A nanobody against a PemK-like, MazF-like toxin

The nanobody covered a patch of the target made up of an acidic loop, a neighbouring strand with charged and aromatic side chains, and the N-terminus. The target was a PemK-like, MazF-like toxin of a type II toxin-antitoxin system from Haloferacales. All structures and binding outcomes here were computed, and none was measured.

Target sequence: MLLEQGAIIWAVDPFKDNGEGRPWLVIGNSEAPFHGEQYICLALTSKTYHDEALPLREDDYDDAPLSMQSHIMPWSVATIERKDIERYVTAVGRHPLEKALERLGRYIDIDD

Starting nanobody: EVQLVESGGGLVQAGGSLRLSCVASGIILSLSANAWYRQPPGNERDWVATIGYKRIVYADSVKGRFTVSRDNAKNTLYLQMNSLEPEDTATYYCWDEKARIWGQGTLVTVSS

Structure prediction before any mutation:
């Protein structure tokens, strides 16, 4: 099944060489090339030392909330392949998704 | 004390059906996402399906054949397995996302 934009999945962290997984927020939409086989994602973290991380409150979830206090890292972008996805975990609503995309947009806007 | 107990496993012929149960104590299943996993002999544990508050998501290998449901009054998670194949042979485990615990598993053997 295709994962919807706003889904939170558990998948391999491509920046770690030990095969450990972490949660990822699907931000890619259905128009992206290879949609369904690859997903553009932002990493989530349970650590609180990142000032630019976006906290997820219970009402930000559009499904069962995560058990640990979690934050979206809007700078931590990766393309996650379907084969590296362990499971669907939950989903966020429109507002936290919009906030994450707005924050990412600030980091990747064109310099003058 | 938090505990998950799977049951309903057994020997079944290919093409057959089986219903697994997972009874929870010490937690309320409906206040969390719950999942089914399976571990084929000599292999790693594979995700089968997740049931949240609004969504049920299945692994591609079981979609259309397996159905997850939850009886909140009995605090029990179910896995209805239809059109069983020998490749479905595994020990089946339930998982609660909030408590982050596994049950002890129930063995399903599908004969050809």
């Amino acid at each position: 099944m295709l994962l919807e934009q706003g889904a939170i999945i558990w998948a391999v962290d491509p920046f770690k060489d030990n095969g450990e997984g972490r949660p990822w927020l699907v931000i890619g939409n259905s128009e992206a090339p290879f949609h369904g086989e690859q997903y553009i994602c932002l990493a989530l973290t349970s650590k609180t030392y990142h000032d630019e991380a976006l906290p997820l409150r219970e009402d930000d979830y559009d499904d069962a909330p995560l058990s640990m206090q979690s934050h979206i890292m809007p700078w931590s972008v990766a393309t996650i392949e379907r084969k590296d996805i362990e499971r669907y975990v939950t989903a966020v609503g429109r507002h936290p998704l919009e906030k994450a995309l707005e924050r990412l947009g600030r980091y990747i806007d064109i310099d003058d | 004390e938090v505990q998950l107990v799977e049951s309903g496993g057994g020997l079944v012929q290919a093409g057959g059906s089986l219903r697994l149960s997972c009874v929870a104590s010490g937690i309320i299943l409906s206040l969390s996402a719950n999942a089914w996993y399976r571990q084929p002999p000599g292999n790693e544990r594979d995700w089968v399906a997740t049931i949240g508050y609004k969504r049920i998501v299945y692994a591609d290998s079981v979609k259309g054949r397996f159905t997850v449901s939850r009886d909140n009054a009995k605090n029990t998670l179910y896995l209805q397995m239809n059109s069983l194949e020998p490749e479905d042979t595994a020990t089946y485990y339930c998982w609660d996302e909030k408590a982050r615990i596994w049950g002890q598993g129930t063995l399903v053997t599908v004969s050809s």

Residues are numbered sequentially along each chain, without an antibody numbering scheme. Each candidate put one binder mutation into the reference, the best design up to that point.

The binder with Y53R, in CDR2, was predicted to match the reference. Tyrosine had rested against the target's D63, A64 and P65, with a backbone hydrogen bond to D63. Arginine kept that bond and lost the P65 contact, and its charge found no partner on the acidic loop.

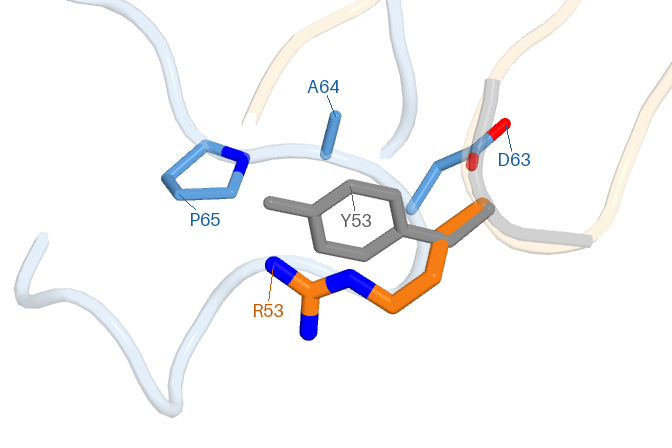
Y53R beside target D63, A64 and P65, with the old side chain gray, the new one orange and target residues blue. Throughout, dashed lines are the polar contacts of just the one model drawn; only those that persist from model to model count as bonds in the text.

R55K, also in CDR2, was likely a setback. Arginine had formed salt bridges with the target's E4, D62 and D63, hydrogen-bonded to the D62 backbone and lain against Y88. Lysine kept the E4 bridge and simply touched D63. Its single amine probably could not serve as many partners as the broad guanidinium group.

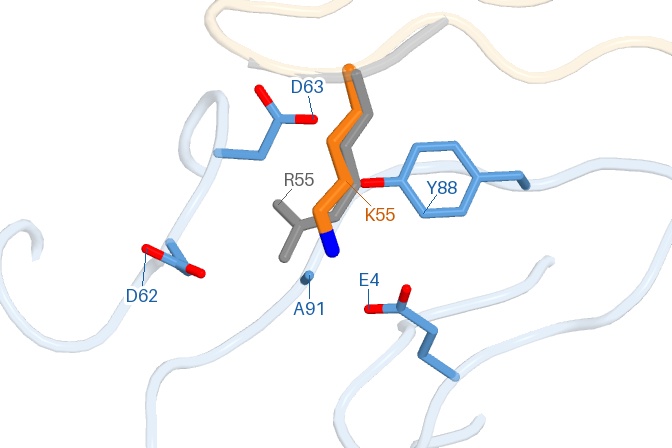
R55K with target E4, D62, D63, Y88 and A91.

With G52S in CDR2, predicted engagement with the target was severely impaired. Glycine had only grazed the target's D63, and the serine variant could not be placed reliably. There may have been no room for a side chain, or the loop may have needed a backbone shape that favors glycine.

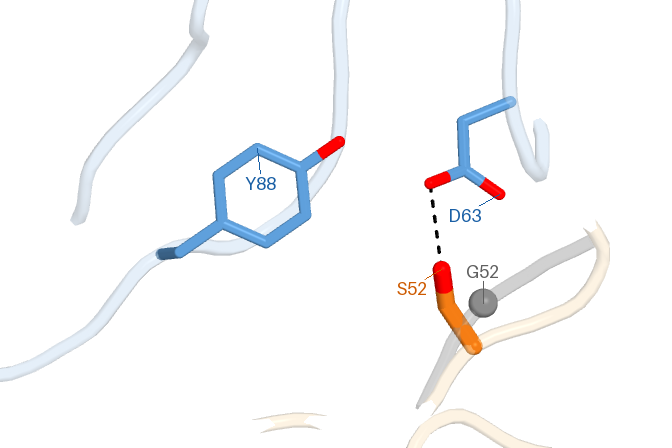
G52S near target D63 and Y88.

Grafting R55A onto the reference loosened its modelled grip. Alanine touched the target's Y88 and made a backbone hydrogen bond to D63, but the salt bridges were gone. A new hydrogen bond from binder K54 to the target's D62 backbone apparently did not make up for them.

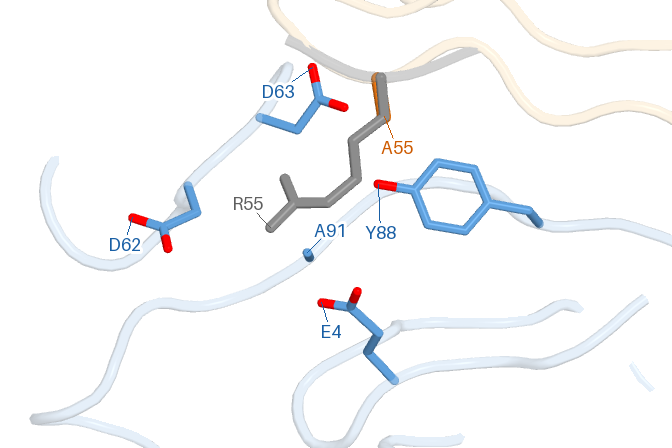
R55A with target E4, D62, D63, Y88 and A91.

The Y53F variant's predicted affinity stayed about level with the reference. Phenylalanine reproduced tyrosine's contacts with the target's D63, A64 and P65, suggesting that the hydroxyl contributed little.

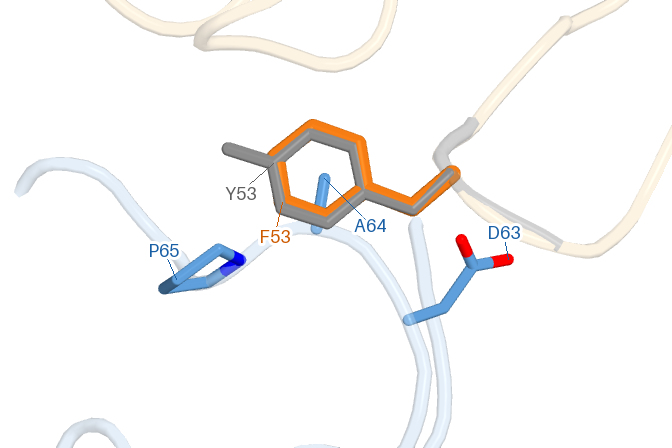
Y53F beside target D63, A64 and P65.

The binder with S32N, in CDR1, was predicted to outbind the reference, and it became the new reference. Both serine and asparagine merely brushed the target's A64. Elsewhere, binder framework residue Y37 gained contact with the target's E86, while binder R55 left the target's Y88. These indirect shifts did not clearly explain the gain.

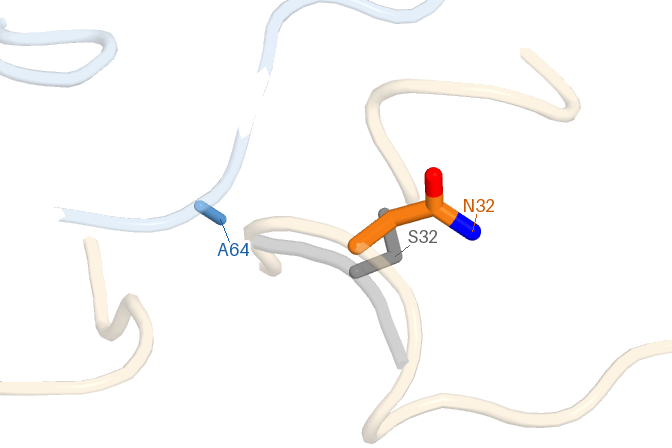
S32N near target A64.

G52P was likely a major setback. Glycine had sat at the edge of contact with the target's D63 and A64, and proline gave no dependable model of the complex. Like serine, it added bulk and restricted the backbone, either of which could have disturbed CDR2.

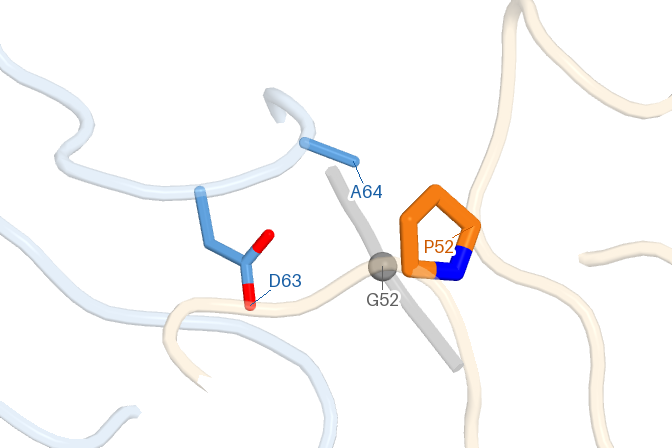
G52P laid onto the earlier design's pose, near target D63 and A64.

When the binder took on N32Q, its computed engagement was roughly preserved. The longer amide still made only glancing contact with the target's A64, so the extra reach offered no evident benefit, and asparagine stayed.

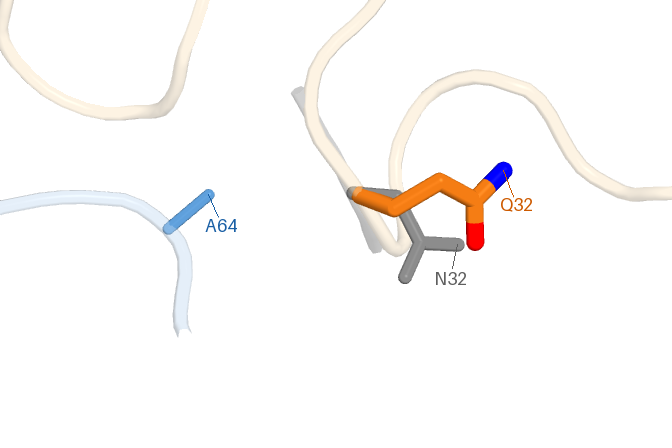
N32Q near target A64.

Introducing E97Y in CDR3 greatly loosened the predicted grip. Glutamate had formed a salt bridge with the target's R87, whereas tyrosine lay against V89. Binder Y37 also lost its hydrogen bonds to the target's E86 and R87. The acid may have supported a wider polar network that a neutral ring could not maintain.

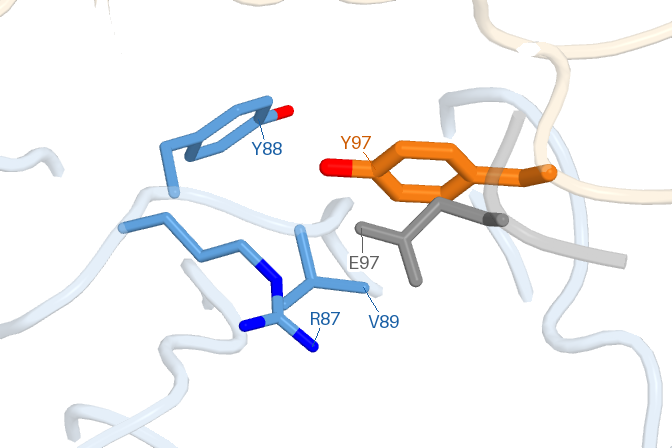
E97Y with target R87, Y88 and V89.

The R55P variant's affinity probably sank far below the reference. Arginine had been bridging to the target's E4 and D62 and touching D63, and no trustworthy arrangement emerged with proline. Besides removing the charge, proline removed a backbone NH and may have distorted the end of CDR2.

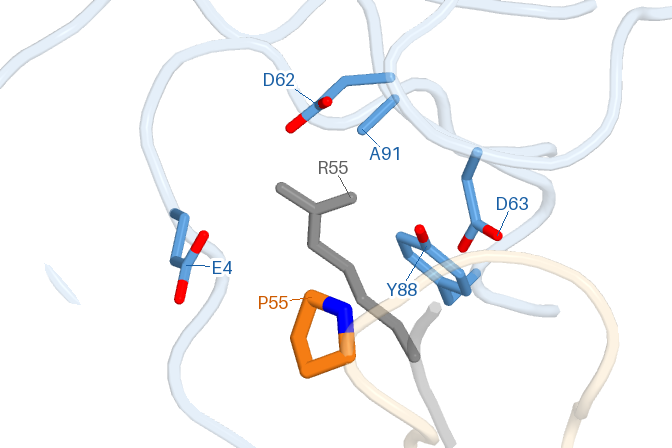
R55P laid onto the earlier design's pose, with target E4, D62, D63, Y88 and A91.

The binder with A33M, in CDR1, underperformed the reference in the prediction. Alanine had lightly touched the target's A64 and V89, while methionine pressed against D63, A64, Y88, V89 and T90. However, binder Y37 lost its hold on the target's E86, and binder R55 lost close contact with D63. The added bulk plausibly pushed existing partners apart.

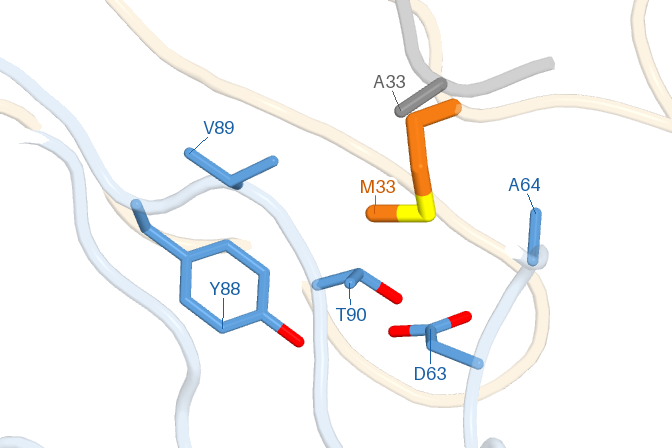
A33M among target D63, A64, Y88, V89 and T90.

Y53H was likely an improvement, and it joined S32N in the reference. Histidine kept the backbone hydrogen bond to the target's D63 and the contact with A64, but no longer lay against D63 or P65. Binder E97 gained contact with the target's V89. The smaller ring may have let the binder settle differently, though the contacts left the cause uncertain.

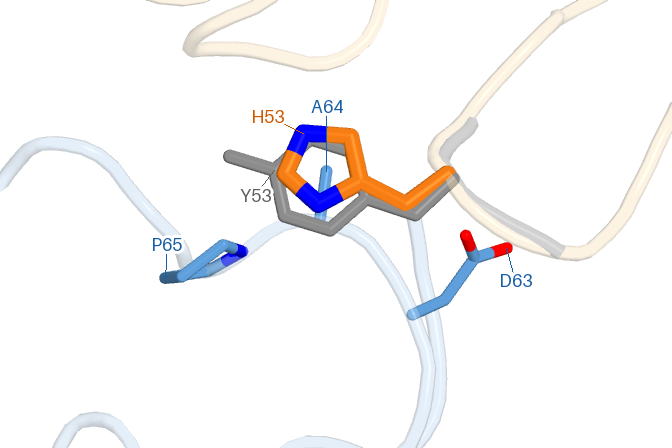
Y53H beside target D63, A64 and P65.

With A33K, engagement was expected to be badly impaired. Where alanine had skimmed the target's A64 and V89, lysine left the binder without a convincing placement. As with methionine, crowding was a plausible cause, perhaps compounded by burying a charge.

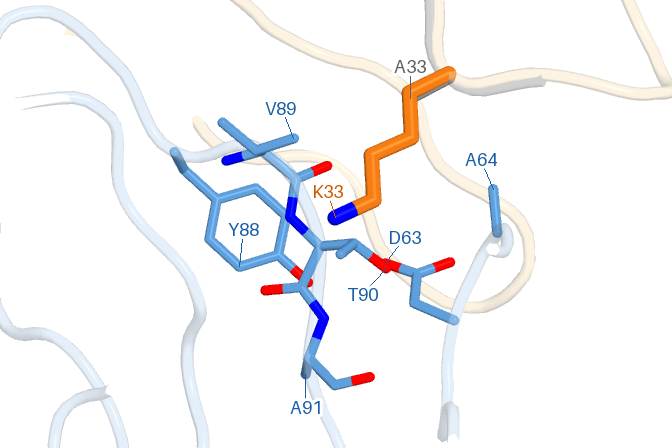
A33K laid onto the earlier design's pose, among target D63, A64, Y88, V89, T90 and A91.

Grafting R55E onto the reference sharply weakened its modelled grip. Arginine had paired with the target's E4 and D62, and the glutamate variant had no reliable binding arrangement. An acid facing this acidic cluster would be expected to repel it.

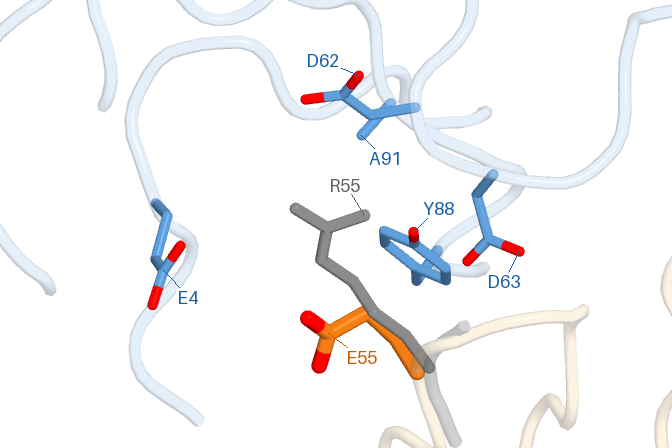
R55E with target E4, D62, D63, Y88 and A91.

The R55T variant's predicted affinity fell well below the reference. Threonine hydrogen-bonded to the target's D63 but could not replace arginine's salt bridges. Binder K54 also traded its salt bridge with the target's D62 for a hydrogen bond to that residue's backbone. Losing ion pairs at both binder positions may account for the size of the drop.

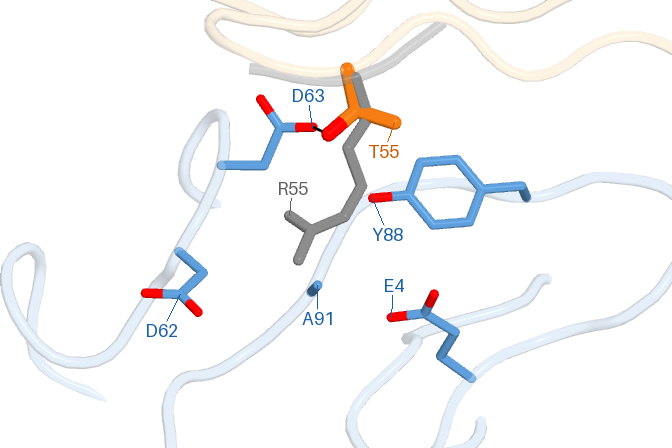
R55T with target E4, D62, D63, Y88 and A91.

The binder with R55K, now alongside S32N and Y53H, was predicted to underperform the reference. Lysine touched the target's D63 but made neither of arginine's salt bridges to E4 and D62, and binder E97 lost contact with the target's V89. Positive charge alone again seemed insufficient.

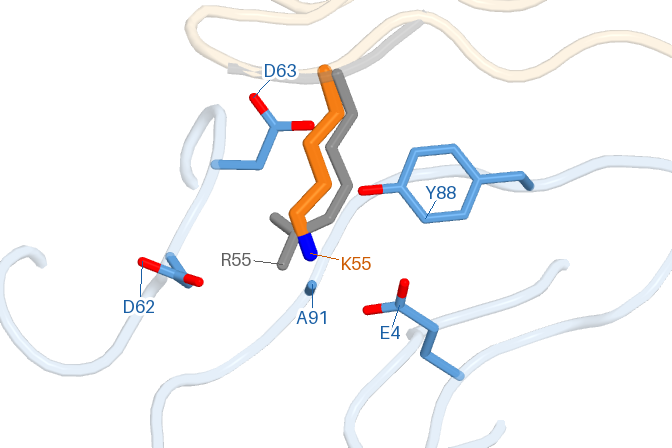
R55K in the updated reference, with target E4, D62, D63, Y88 and A91.

I28D, in CDR1, was likely an improvement and was carried forward. Neither isoleucine nor aspartate made lasting contact with the target, but binder N32 gained a hydrogen bond to the backbone of the target's P65. Replacing a hydrophobic side chain with a small charged one may have repositioned CDR1, so the effect was probably indirect.

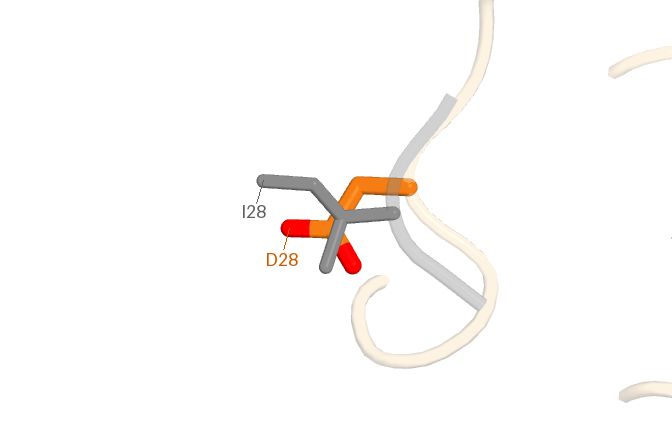
I28D, with no target residue close enough to be drawn.

When this reference took on G52S, its predicted engagement was heavily impaired. Glycine had again only just reached the target's D63 and A64, and serine again gave no credible complex. The accumulated mutations had evidently not made this position more tolerant.

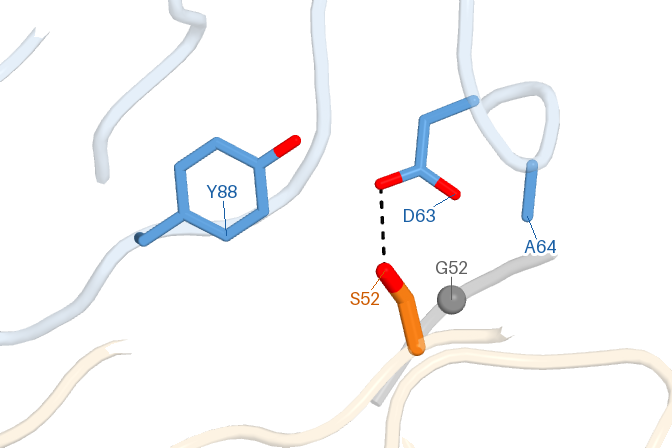
G52S in the updated reference, near target D63, A64 and Y88.

Adding T50L in CDR2 loosened the computed grip considerably. Threonine had both touched the target's Y88 and hydrogen-bonded to its backbone, and leucine kept only the touch. Binder Y37 and W47 lost close contact with the target's E86, and W47 also left Y88. New contacts from binder R55 to target Y88 and binder E97 to target S67 did not compensate. The small hydroxyl-bearing side chain probably helped seat the binder against the strand.

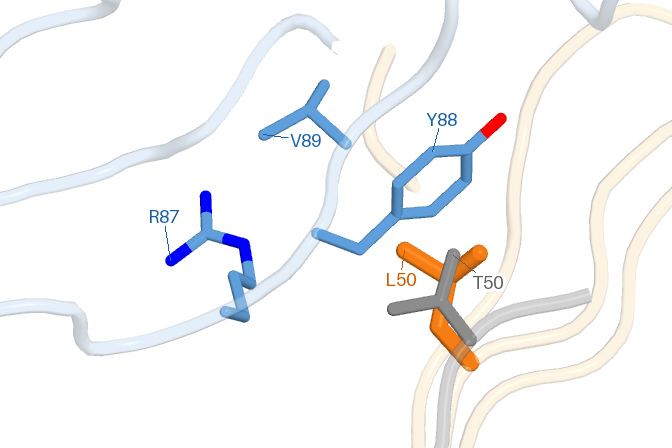
T50L with target R87, Y88 and V89.

The best design overall carried I28D, S32N and Y53H. It was predicted to bind far better than the starting nanobody, with a confidently modelled interface.

Final nanobody: EVQLVESGGGLVQAGGSLRLSCVASGIDLSLNANAWYRQPPGNERDWVATIGHKRIVYADSVKGRFTVSRDNAKNTLYLQMNSLEPEDTATYYCWDEKARIWGQGTLVTVSS

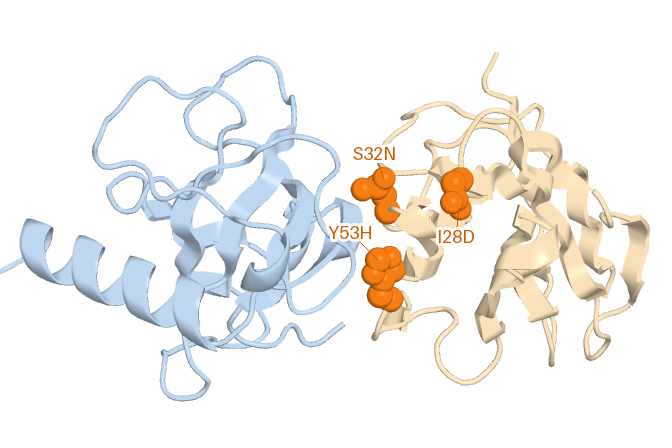
The whole final complex, with the target pale blue, the binder pale orange and side chains that differ from the start as orange spheres.

Against the target's acidic loop, the predictions favored arginine at binder position 55, which in the final model paired with D62 and D63, beside a salt bridge from binder K54 to D62. Against the target's strand, they favored a small hydrogen-bonding residue, T50, at the Y88 backbone and an acid, E97, opposite R87. The binder's framework also carried the interface, although it was never varied: Y37 hydrogen-bonded to the target's E86 and R87, W47 and V57 lay against Y88, and D60 paired with R82.

The predicted gains came from the margins, with aspartate at binder position 28, an amide at 32 and histidine at the otherwise tolerant 53. The predictions favored keeping glycine at 52 and alanine at 33. They argued against long side chains at 33, leucine at 50, tyrosine in place of the acid at 97 and every tested replacement for R55, even lysine.